Engineer: The target is poly(A) polymerase from Eubacteriales, possibly a single domain: MKVSNIKDIEKFFEVVDSCSGKVELVTGEGDRLNLKSKLSQYVSLANIFSGGEIPELEIVAYEKEDIDKLLSFMING

The starting antibody Fv, numbered sequentially along each chain: VH: EVQLQESGPSLVKPSQTLSLTCSVTGDSITSNTLSWIRKFPGNKLEYMGYILGNGEKLYHPSLKSRISITRDTSKNQHYLQLSSVTTEDTATYYCANVFLEYWGEGTLVTVSA VL: DIVLTQSPATLSVTPGDSVSLSCRASQSIGDNVHWYQQKSHESPRLLIKYADELESGIPSRFSGSGSGTDFTLSINSVETEDFGMYFCQQDDDPLVTFGGGTKLEIK

The two are predicted to dock like this:
Amino acid sequence: MKVSNIKDIEKFFEVVDSCSGKVELVTGEGDRLNLKSKLSQYVSLANIFSGGEIPELEIVAYEKEDIDKLLSFMING
Amino acid sequence: EVQLQESGPSLVKPSQTLSLTCSVTGDSITSNTLSWIRKFPGNKLEYMGYILGNGEKLYHPSLKSRISITRDTSKNQHYLQLSSVTTEDTATYYCANVFLEYWGEGTLVTVSA
Amino acid sequence: DIVLTQSPATLSVTPGDSVSLSCRASQSIGDNVHWYQQKSHESPRLLIKYADELESGIPSRFSGSGSGTDFTLSINSVETEDFGMYFCQQDDDPLVTFGGGTKLEIK
Repeated sequence: MKVSNIKDIEKFFEVVDSCSGKVELVTGEGDRLNLKSKLSQYVSLANIFSGGEIPELEIVAYEKEDIDKLLSFMING
Repeated sequence: EVQLQESGPSLVKPSQTLSLTCSVTGDSITSNTLSWIRKFPGNKLEYMGYILGNGEKLYHPSLKSRISITRDTSKNQHYLQLSSVTTEDTATYYCANVFLEYWGEGTLVTVSA
Repeated sequence: DIVLTQSPATLSVTPGDSVSLSCRASQSIGDNVHWYQQKSHESPRLLIKYADELESGIPSRFSGSGSGTDFTLSINSVETEDFGMYFCQQDDDPLVTFGGGTKLEIK
């Protein structure tokens, strides 16, 4: 799913942490970060989300339950 | 392509400060985030710490009182300082991106009187 | 610290043999384990990321498996260029750690 305006980044990572499978963040430049790693989340905060301009991102999950959680977050958030 | 190269003295005396530079070339999201790793005699690796794009740092707890990782973004250089060295700090020192995908060639630093 | 325990410490094989190298984590780390090869006088080379994802350019005789606490690197039909050190590494915690390594050597 494509996202351009994640406003509650801390809640986003809480939802990612609740996922059982791989969740990837894909940038418009093609960089892929597996967000299940705490290091990857920390790097994402420091390099992608901290710049004031949030690029268009794609969030990819592979388990149906994880996709449903992420979609619910994007709709309700 | 990202390229990393360590430089600095190969011999340091005990109680002195070990200082190394990592020169970074290439353009990627990971070029502003760098980590330092060392390999001891006997083929053991130790992750020393990192600096992130926003300047936040994490150091291995065993090194926290002696280590400093810094950078100069205008020169695309990162720096490692390790104070109060002993012969147990003899190792090959590497810089790498934070995800350990790209590694420098490594530089052997010997600590000897 | 998350401790990674690799076994065996040394594995002696003949080219053509198939082998498995073990990495065990002191707590569950999901699939956040990565495998590296280091040959003499070279820097470590990433082989496998996230337990089972083969890095681009790495021969298909390498594979990884496992989740949670027990992980395996497998080499199907070892070649002469495969001898060297193998390390597992975790980044489930921001404090990255390595396993102690397994030396793969010719018998």

All structures and binding outcomes here are computed, not measured.

Consider heavy Gly53Ser. Does it raise, lower or preserve binding?

Analyst: It roughly preserves predicted binding. Neither version docks convincingly, so no contacts can be assigned to this CDR-H2 position. The starting design remains the parent sequence.

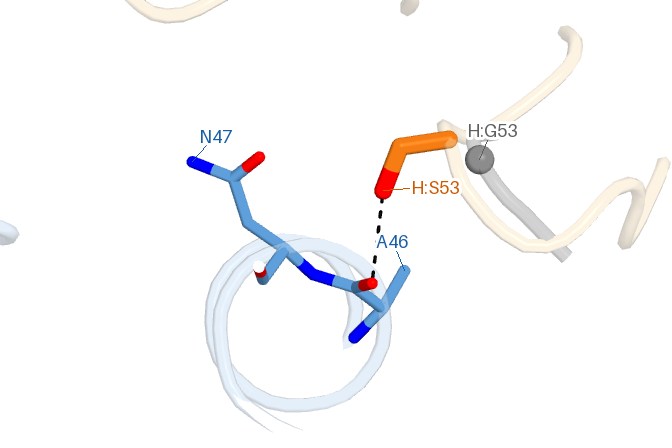
Heavy Gly53Ser near target Ala46 and Asn47, with the old residue gray, the new one orange and the target's residues blue. These views use one predicted model apiece and draw its polar contacts as dashes; the description keeps to bonds found in a majority of the models.

Engineer: Does heavy Thr33Met + heavy Phe99Leu push affinity up or down?

Analyst: Neither direction, the prediction suggests. A longer side chain in CDR-H1 and a smaller one in CDR-H3 leave the antibody's placement uncertain, and neither is kept.

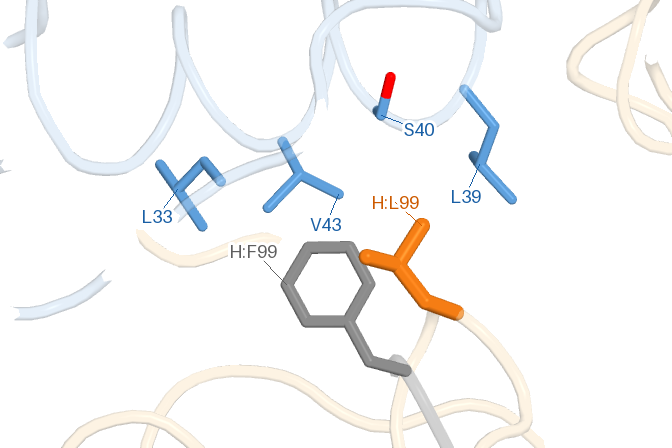
Heavy Phe99Leu with target Leu33, Leu39, Ser40 and Val43.

Engineer: Explain what heavy Phe99Asn does to binding.

Analyst: It impairs predicted binding and is dropped. There are no reliable contacts to compare, but exchanging an aromatic ring for a polar amide may remove useful hydrophobic surface.

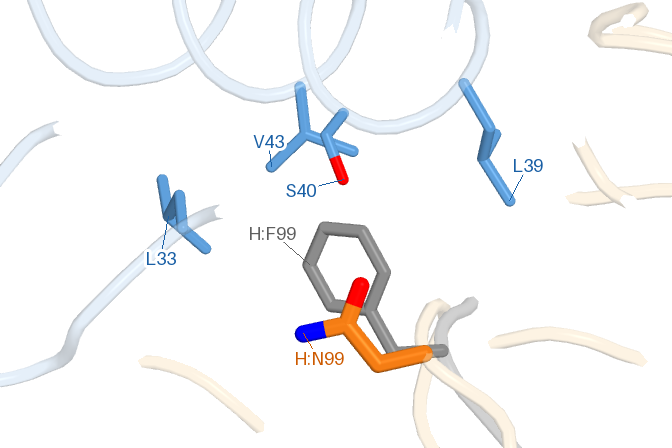
Heavy Phe99Asn with target Leu33, Leu39, Ser40 and Val43.

Engineer: Rate heavy Glu56Asn: helps, hurts or neutral?

Analyst: Neutral, as modelled. The binding mode is unresolved with or without this negative charge in CDR-H2, so the parent sequence stands.

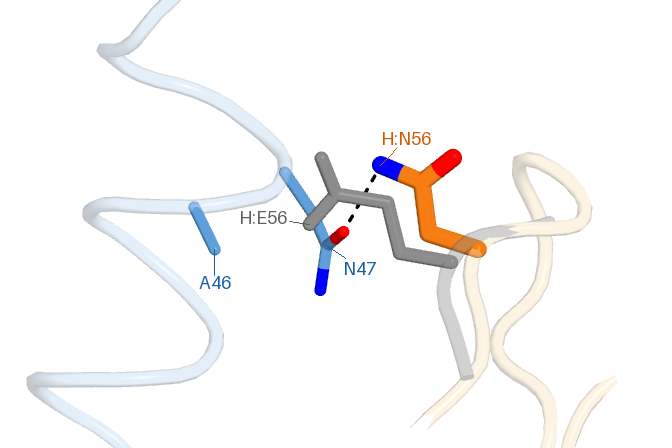
Heavy Glu56Asn near target Ala46 and Asn47, with the old binder superimposed on the new pose.

Engineer: Does heavy Glu56Asp + heavy Phe99Leu + light Asp91Phe reduce the hold on the target?

Analyst: Yes, the predicted hold is reduced, and the mutant is discarded. Neither complex is defined well enough to show why, and the CDR-L3 mutation cannot be separated from the two in the heavy chain.

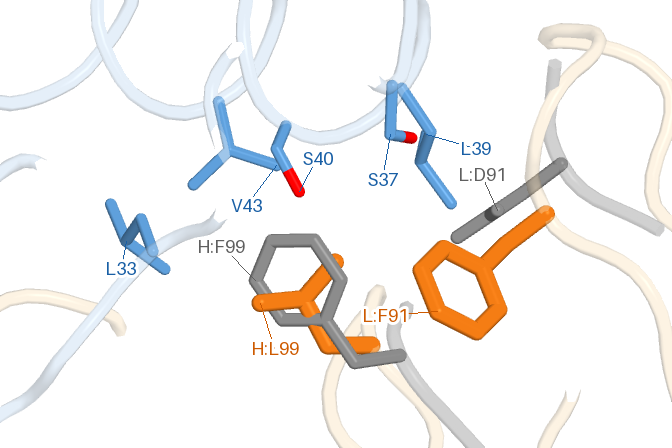
Heavy Phe99Leu + light Asp91Phe with target Leu33, Ser37, Leu39, Ser40 and Val43.

Engineer: Consider light Asn32Val. Is binding raised, lowered or preserved?

Analyst: Raised, in the prediction. The antibody now adopts a credible pose, with light Val32 in CDR-L1 resting against target Lys36 and Ser37. A compact nonpolar side chain may suit this loop because it costs less to bury than an amide. This mutant becomes the parent sequence.

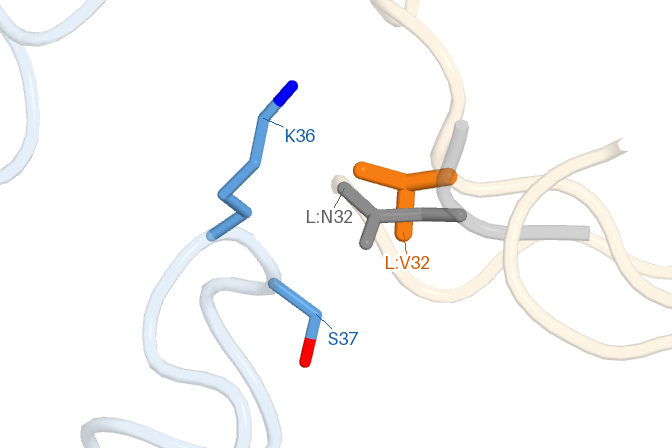
Light Asn32Val beside target Lys36 and Ser37.

Engineer: Which way does heavy Tyr50Trp + light Pro94Leu move affinity?

Analyst: Neither way appreciably, as computed. Heavy Trp50 keeps the contact with target Leu39 and adds Tyr42, while light Leu94 trades target Lys38 for Leu39 and retains Tyr42. Heavy Glu56 gains a hydrogen bond to target Tyr42, but light Val32 loses target Lys36. The rearrangement brings no clear benefit and is not kept.

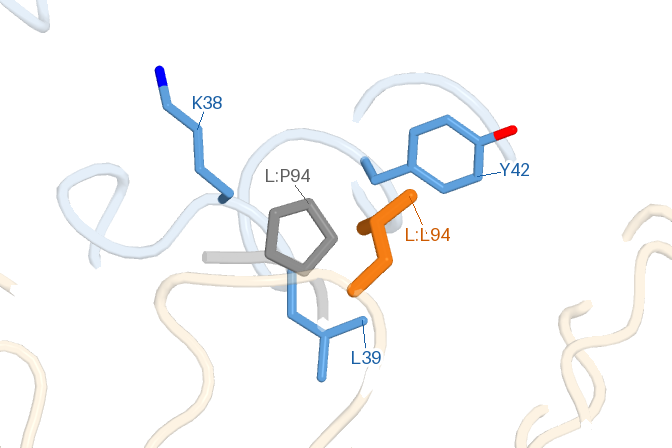
Light Pro94Leu with target Lys38, Leu39 and Tyr42.

Engineer: What does heavy Phe99Trp + light Asp92Trp do to binding?

Analyst: It leaves predicted binding about unchanged. Heavy Phe99 nestles against target Leu33, Leu39, Ser40 and Val43; tryptophan loses Leu39 and hydrogen-bonds to Ser40. Light 92 goes from glancing contact to a backbone hydrogen bond with target Lys38, while light Asp31 loses its salt bridge to target Lys36. Gains and losses may cancel, and the parent sequence stays.

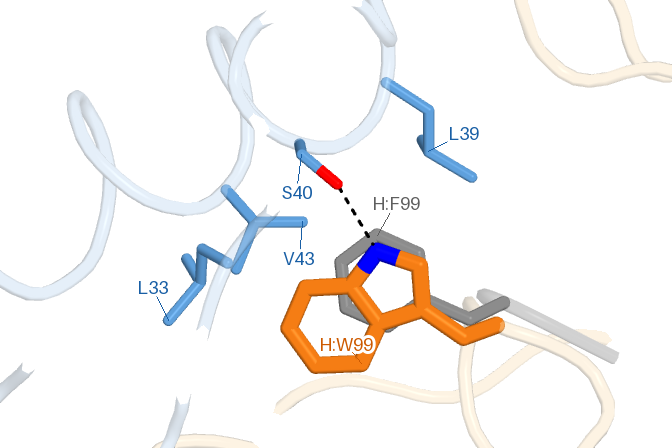
Heavy Phe99Trp with target Leu33, Leu39, Ser40 and Val43.

Engineer: Does heavy Phe99Lys + light Val32Leu loosen the hold?

Analyst: Yes, the predicted hold is far weaker, and both are rejected. The antibody no longer has a dependable pose. Putting a charge into the largely hydrophobic patch that heavy Phe99 covered is a plausible cause, although the larger leucine could also crowd target Lys36 and Ser37.

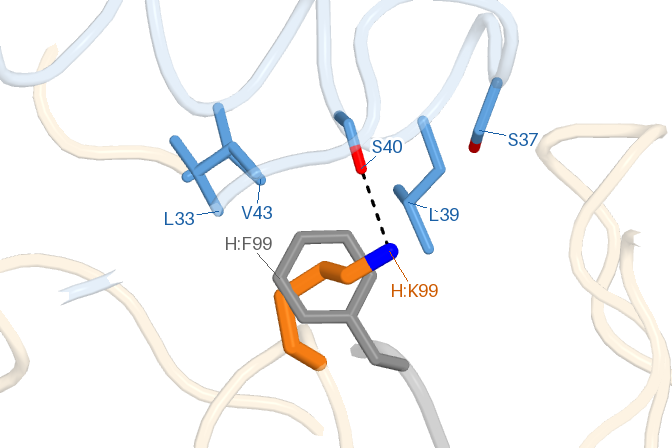
Heavy Phe99Lys with target Leu33, Ser37, Leu39, Ser40 and Val43.

Engineer: Does heavy Asn54Asp help, hurt or make no difference?

Analyst: It makes little predicted difference and is not adopted. Both residues lie against target Ala46, so their similar shape may matter more here than their charge.

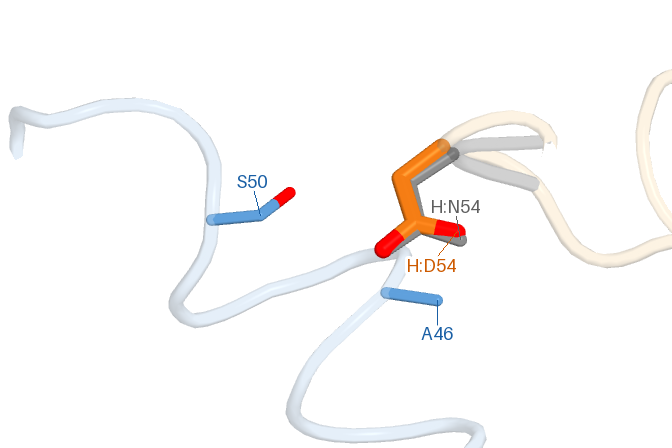
Heavy Asn54Asp near target Ala46 and Ser50.

Engineer: Consider heavy Thr33Gln + light Asp92Tyr. Does binding rise, fall or hold steady?

Analyst: It is predicted to rise. Both old residues only grazed the target. Now heavy Gln33 reaches target Asn47 with a hydrogen bond, and light Tyr92 pairs backbone to backbone with target Lys38. Light Asp31 also switches its salt bridge from target Lys36 to Lys22 and hydrogen-bonds to target Asn34. Either mutation could be responsible, and both enter the parent sequence.

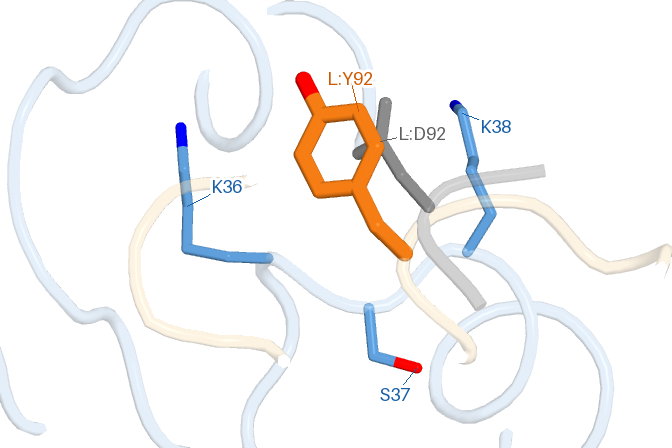
Light Asp92Tyr beside target Lys36, Ser37 and Lys38.

Engineer: Does heavy Gly53Thr + light Tyr50His send affinity up or down?

Analyst: Neither, by the prediction. Where glycine hardly made contact, heavy Thr53 hydrogen-bonds to target Asn47 and the Ala46 backbone. However, heavy Gln33 loses its bond to that asparagine, so one partner may simply replace another. Light His50 in CDR-L2 meets target Asn34 as tyrosine did. Neither mutation is retained.

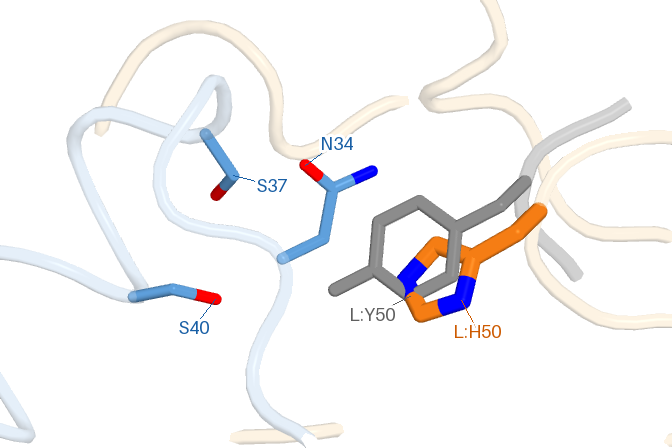
Light Tyr50His with target Asn34, Ser37 and Ser40.

Engineer: Explain the effect of light Val32Ser + light Asp91Gly.

Analyst: It severely impairs predicted binding and is dropped. Light Val32 lay against target Lys36 and Ser37, while light Asp91 touched target Leu39 and hydrogen-bonded through its backbone to Ser37. The mutant has no trustworthy placement. Lost packing and glycine's flexibility could both contribute.

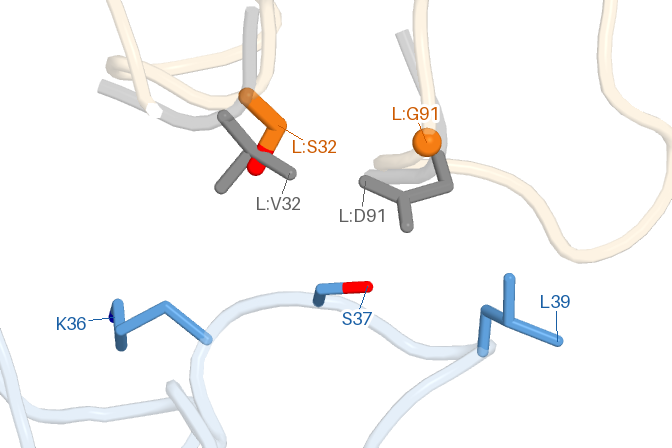
Light Val32Ser + light Asp91Gly with target Lys36, Ser37 and Leu39.

Engineer: Rate heavy Gly53Ser + light Pro94Asp: helpful, harmful or neutral?

Analyst: Helpful, as modelled, and both join the parent sequence. Heavy Ser53 hydrogen-bonds to target Asn47, which glycine only brushed. Light Pro94 touched target Lys38 and Tyr42; aspartate stays against the tyrosine and adds a hydrogen bond to it. Light Asp91 also gains bonds to target Ser37 and Lys38. The serine alone was neutral earlier, but in an antibody without a settled pose, so aspartate cannot take sole credit.

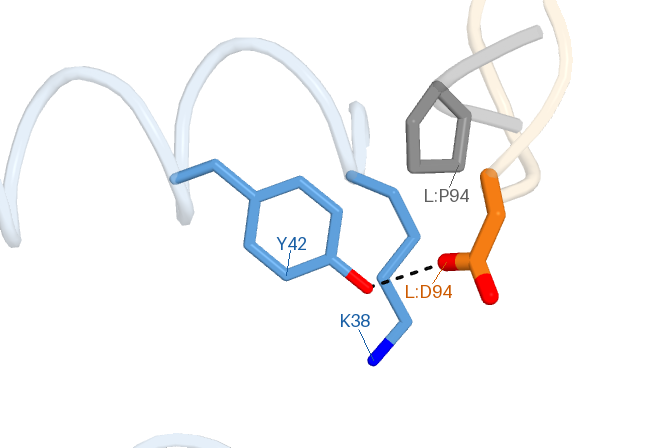
Light Pro94Asp beside target Lys38 and Tyr42.

Engineer: Does heavy Thr30Arg + heavy Leu52Thr + heavy Asn54Asp weaken the hold?

Analyst: Yes, the computed hold drops sharply, so none is kept. Heavy 30, previously without a steady partner, gains a salt bridge to target Asp31. But heavy 52 loses target Tyr42, keeping only Ala46, and light Tyr92 loses its backbone bond to target Lys38. Heavy Asn54Asp was tolerated alone, so I suspect the lost leucine packing, though arginine is not cleared.

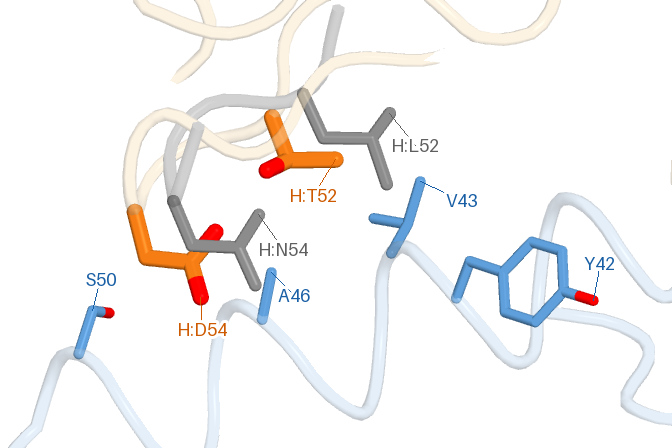
Heavy Leu52Thr + heavy Asn54Asp with target Tyr42, Val43, Ala46 and Ser50.

Engineer: Consider heavy Gln33Asp + heavy Leu52Ile + light Tyr92Glu. Does it raise, lower or preserve binding?

Analyst: It greatly lowers predicted binding and is rejected. Contacts at the mutated sites do not explain this. Heavy Asp33 hydrogen-bonds to target Asn47, which glutamine only skims in the current parent sequence, and the other two keep their partners. Elsewhere, light Asp31 loses target Lys22 and Asn34, and light Tyr50 loses its hydrogen bond to target Ser40, suggesting a less favorable seating of the light chain.

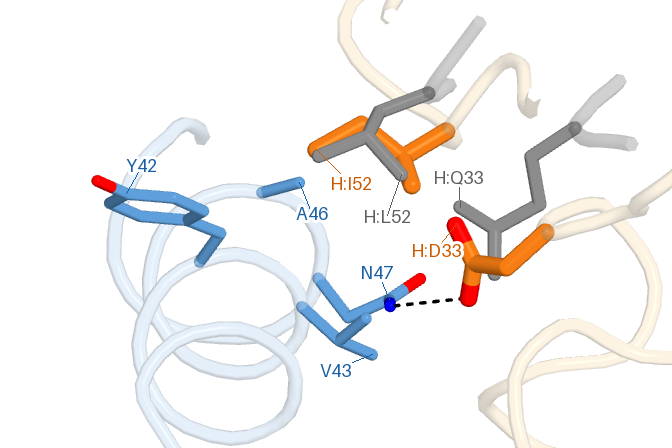
Heavy Gln33Asp + heavy Leu52Ile with target Tyr42, Val43, Ala46 and Asn47.

Engineer: Does heavy Tyr50Phe + light Asp31Glu + light Asp93Ser push affinity up or down?

Analyst: Up, in the prediction, and all three are kept. Heavy Phe50 adds target Tyr42 to the existing Leu39 contact, and heavy Leu58 also closes onto that tyrosine. Light Glu31 keeps the hydrogen bond to target Asn34 but loses the Lys22 salt bridge, while light 93 remains marginal to target Lys38. Light Tyr92 gives up its backbone bond, and light Asp94 its packing. Better hydrophobic cover of target Tyr42 may outweigh these losses, though no mutation is isolated.

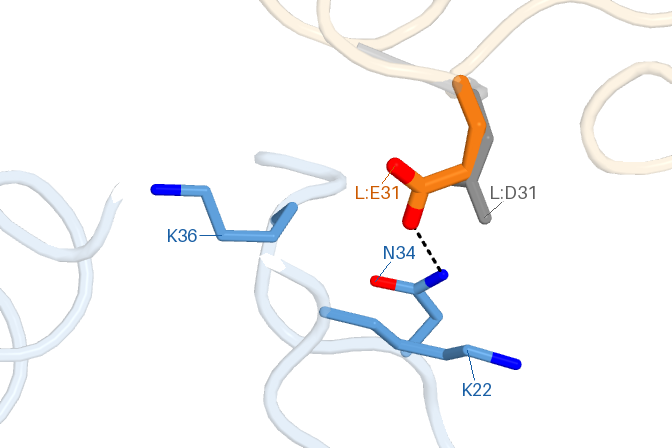
Light Asp31Glu near target Lys22, Asn34 and Lys36.

Engineer: Which design is best overall?

Analyst: That last mutant, predicted to bind far better than the start, with moderate confidence in its interface. It carries heavy Thr33Gln + heavy Tyr50Phe + heavy Gly53Ser + light Asp31Glu + light Asn32Val + light Asp92Tyr + light Asp93Ser + light Pro94Asp.

Its sequence: VH: EVQLQESGPSLVKPSQTLSLTCSVTGDSITSNQLSWIRKFPGNKLEYMGFILSNGEKLYHPSLKSRISITRDTSKNQHYLQLSSVTTEDTATYYCANVFLEYWGEGTLVTVSA VL: DIVLTQSPATLSVTPGDSVSLSCRASQSIGEVVHWYQQKSHESPRLLIKYADELESGIPSRFSGSGSGTDFTLSINSVETEDFGMYFCQQDYSDLVTFGGGTKLEIK

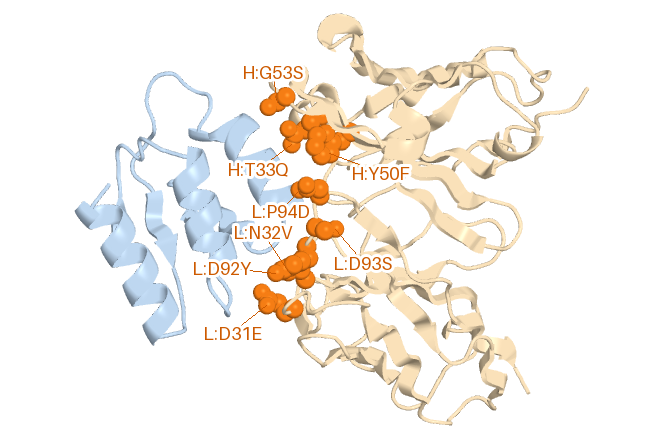
The final complex, with the target pale blue, the binder pale orange and side chains that differ from the start as orange spheres.

Engineer: What does this target want from a binder?

Analyst: The predictions favor hydrophobic cover for the target's helical face at Leu39, Tyr42, Val43 and Ala46, supplied by heavy Phe99, Phe50, Leu52 and Leu58. They also favor a compact nonpolar residue at light 32 against target Lys36 and Ser37, where valine is the only improvement traced to a single mutation.

Around that core, the favored design offers hydrogen bonds: light Asp91 to target Ser37 and Lys38, light Asp94 to target Tyr42, light Glu31 to target Asn34, light Tyr50 to target Ser40, and heavy Ser53 to target Asn47.

The predictions argue against polar or charged residues at heavy 99. On evidence from combined mutations only, they also discourage shrinking light Val32 and Asp91, making heavy 52 polar, or placing acids at both heavy 33 and light 92. An extra salt bridge or hydrogen bond does not ensure better predicted binding when existing contacts are lost.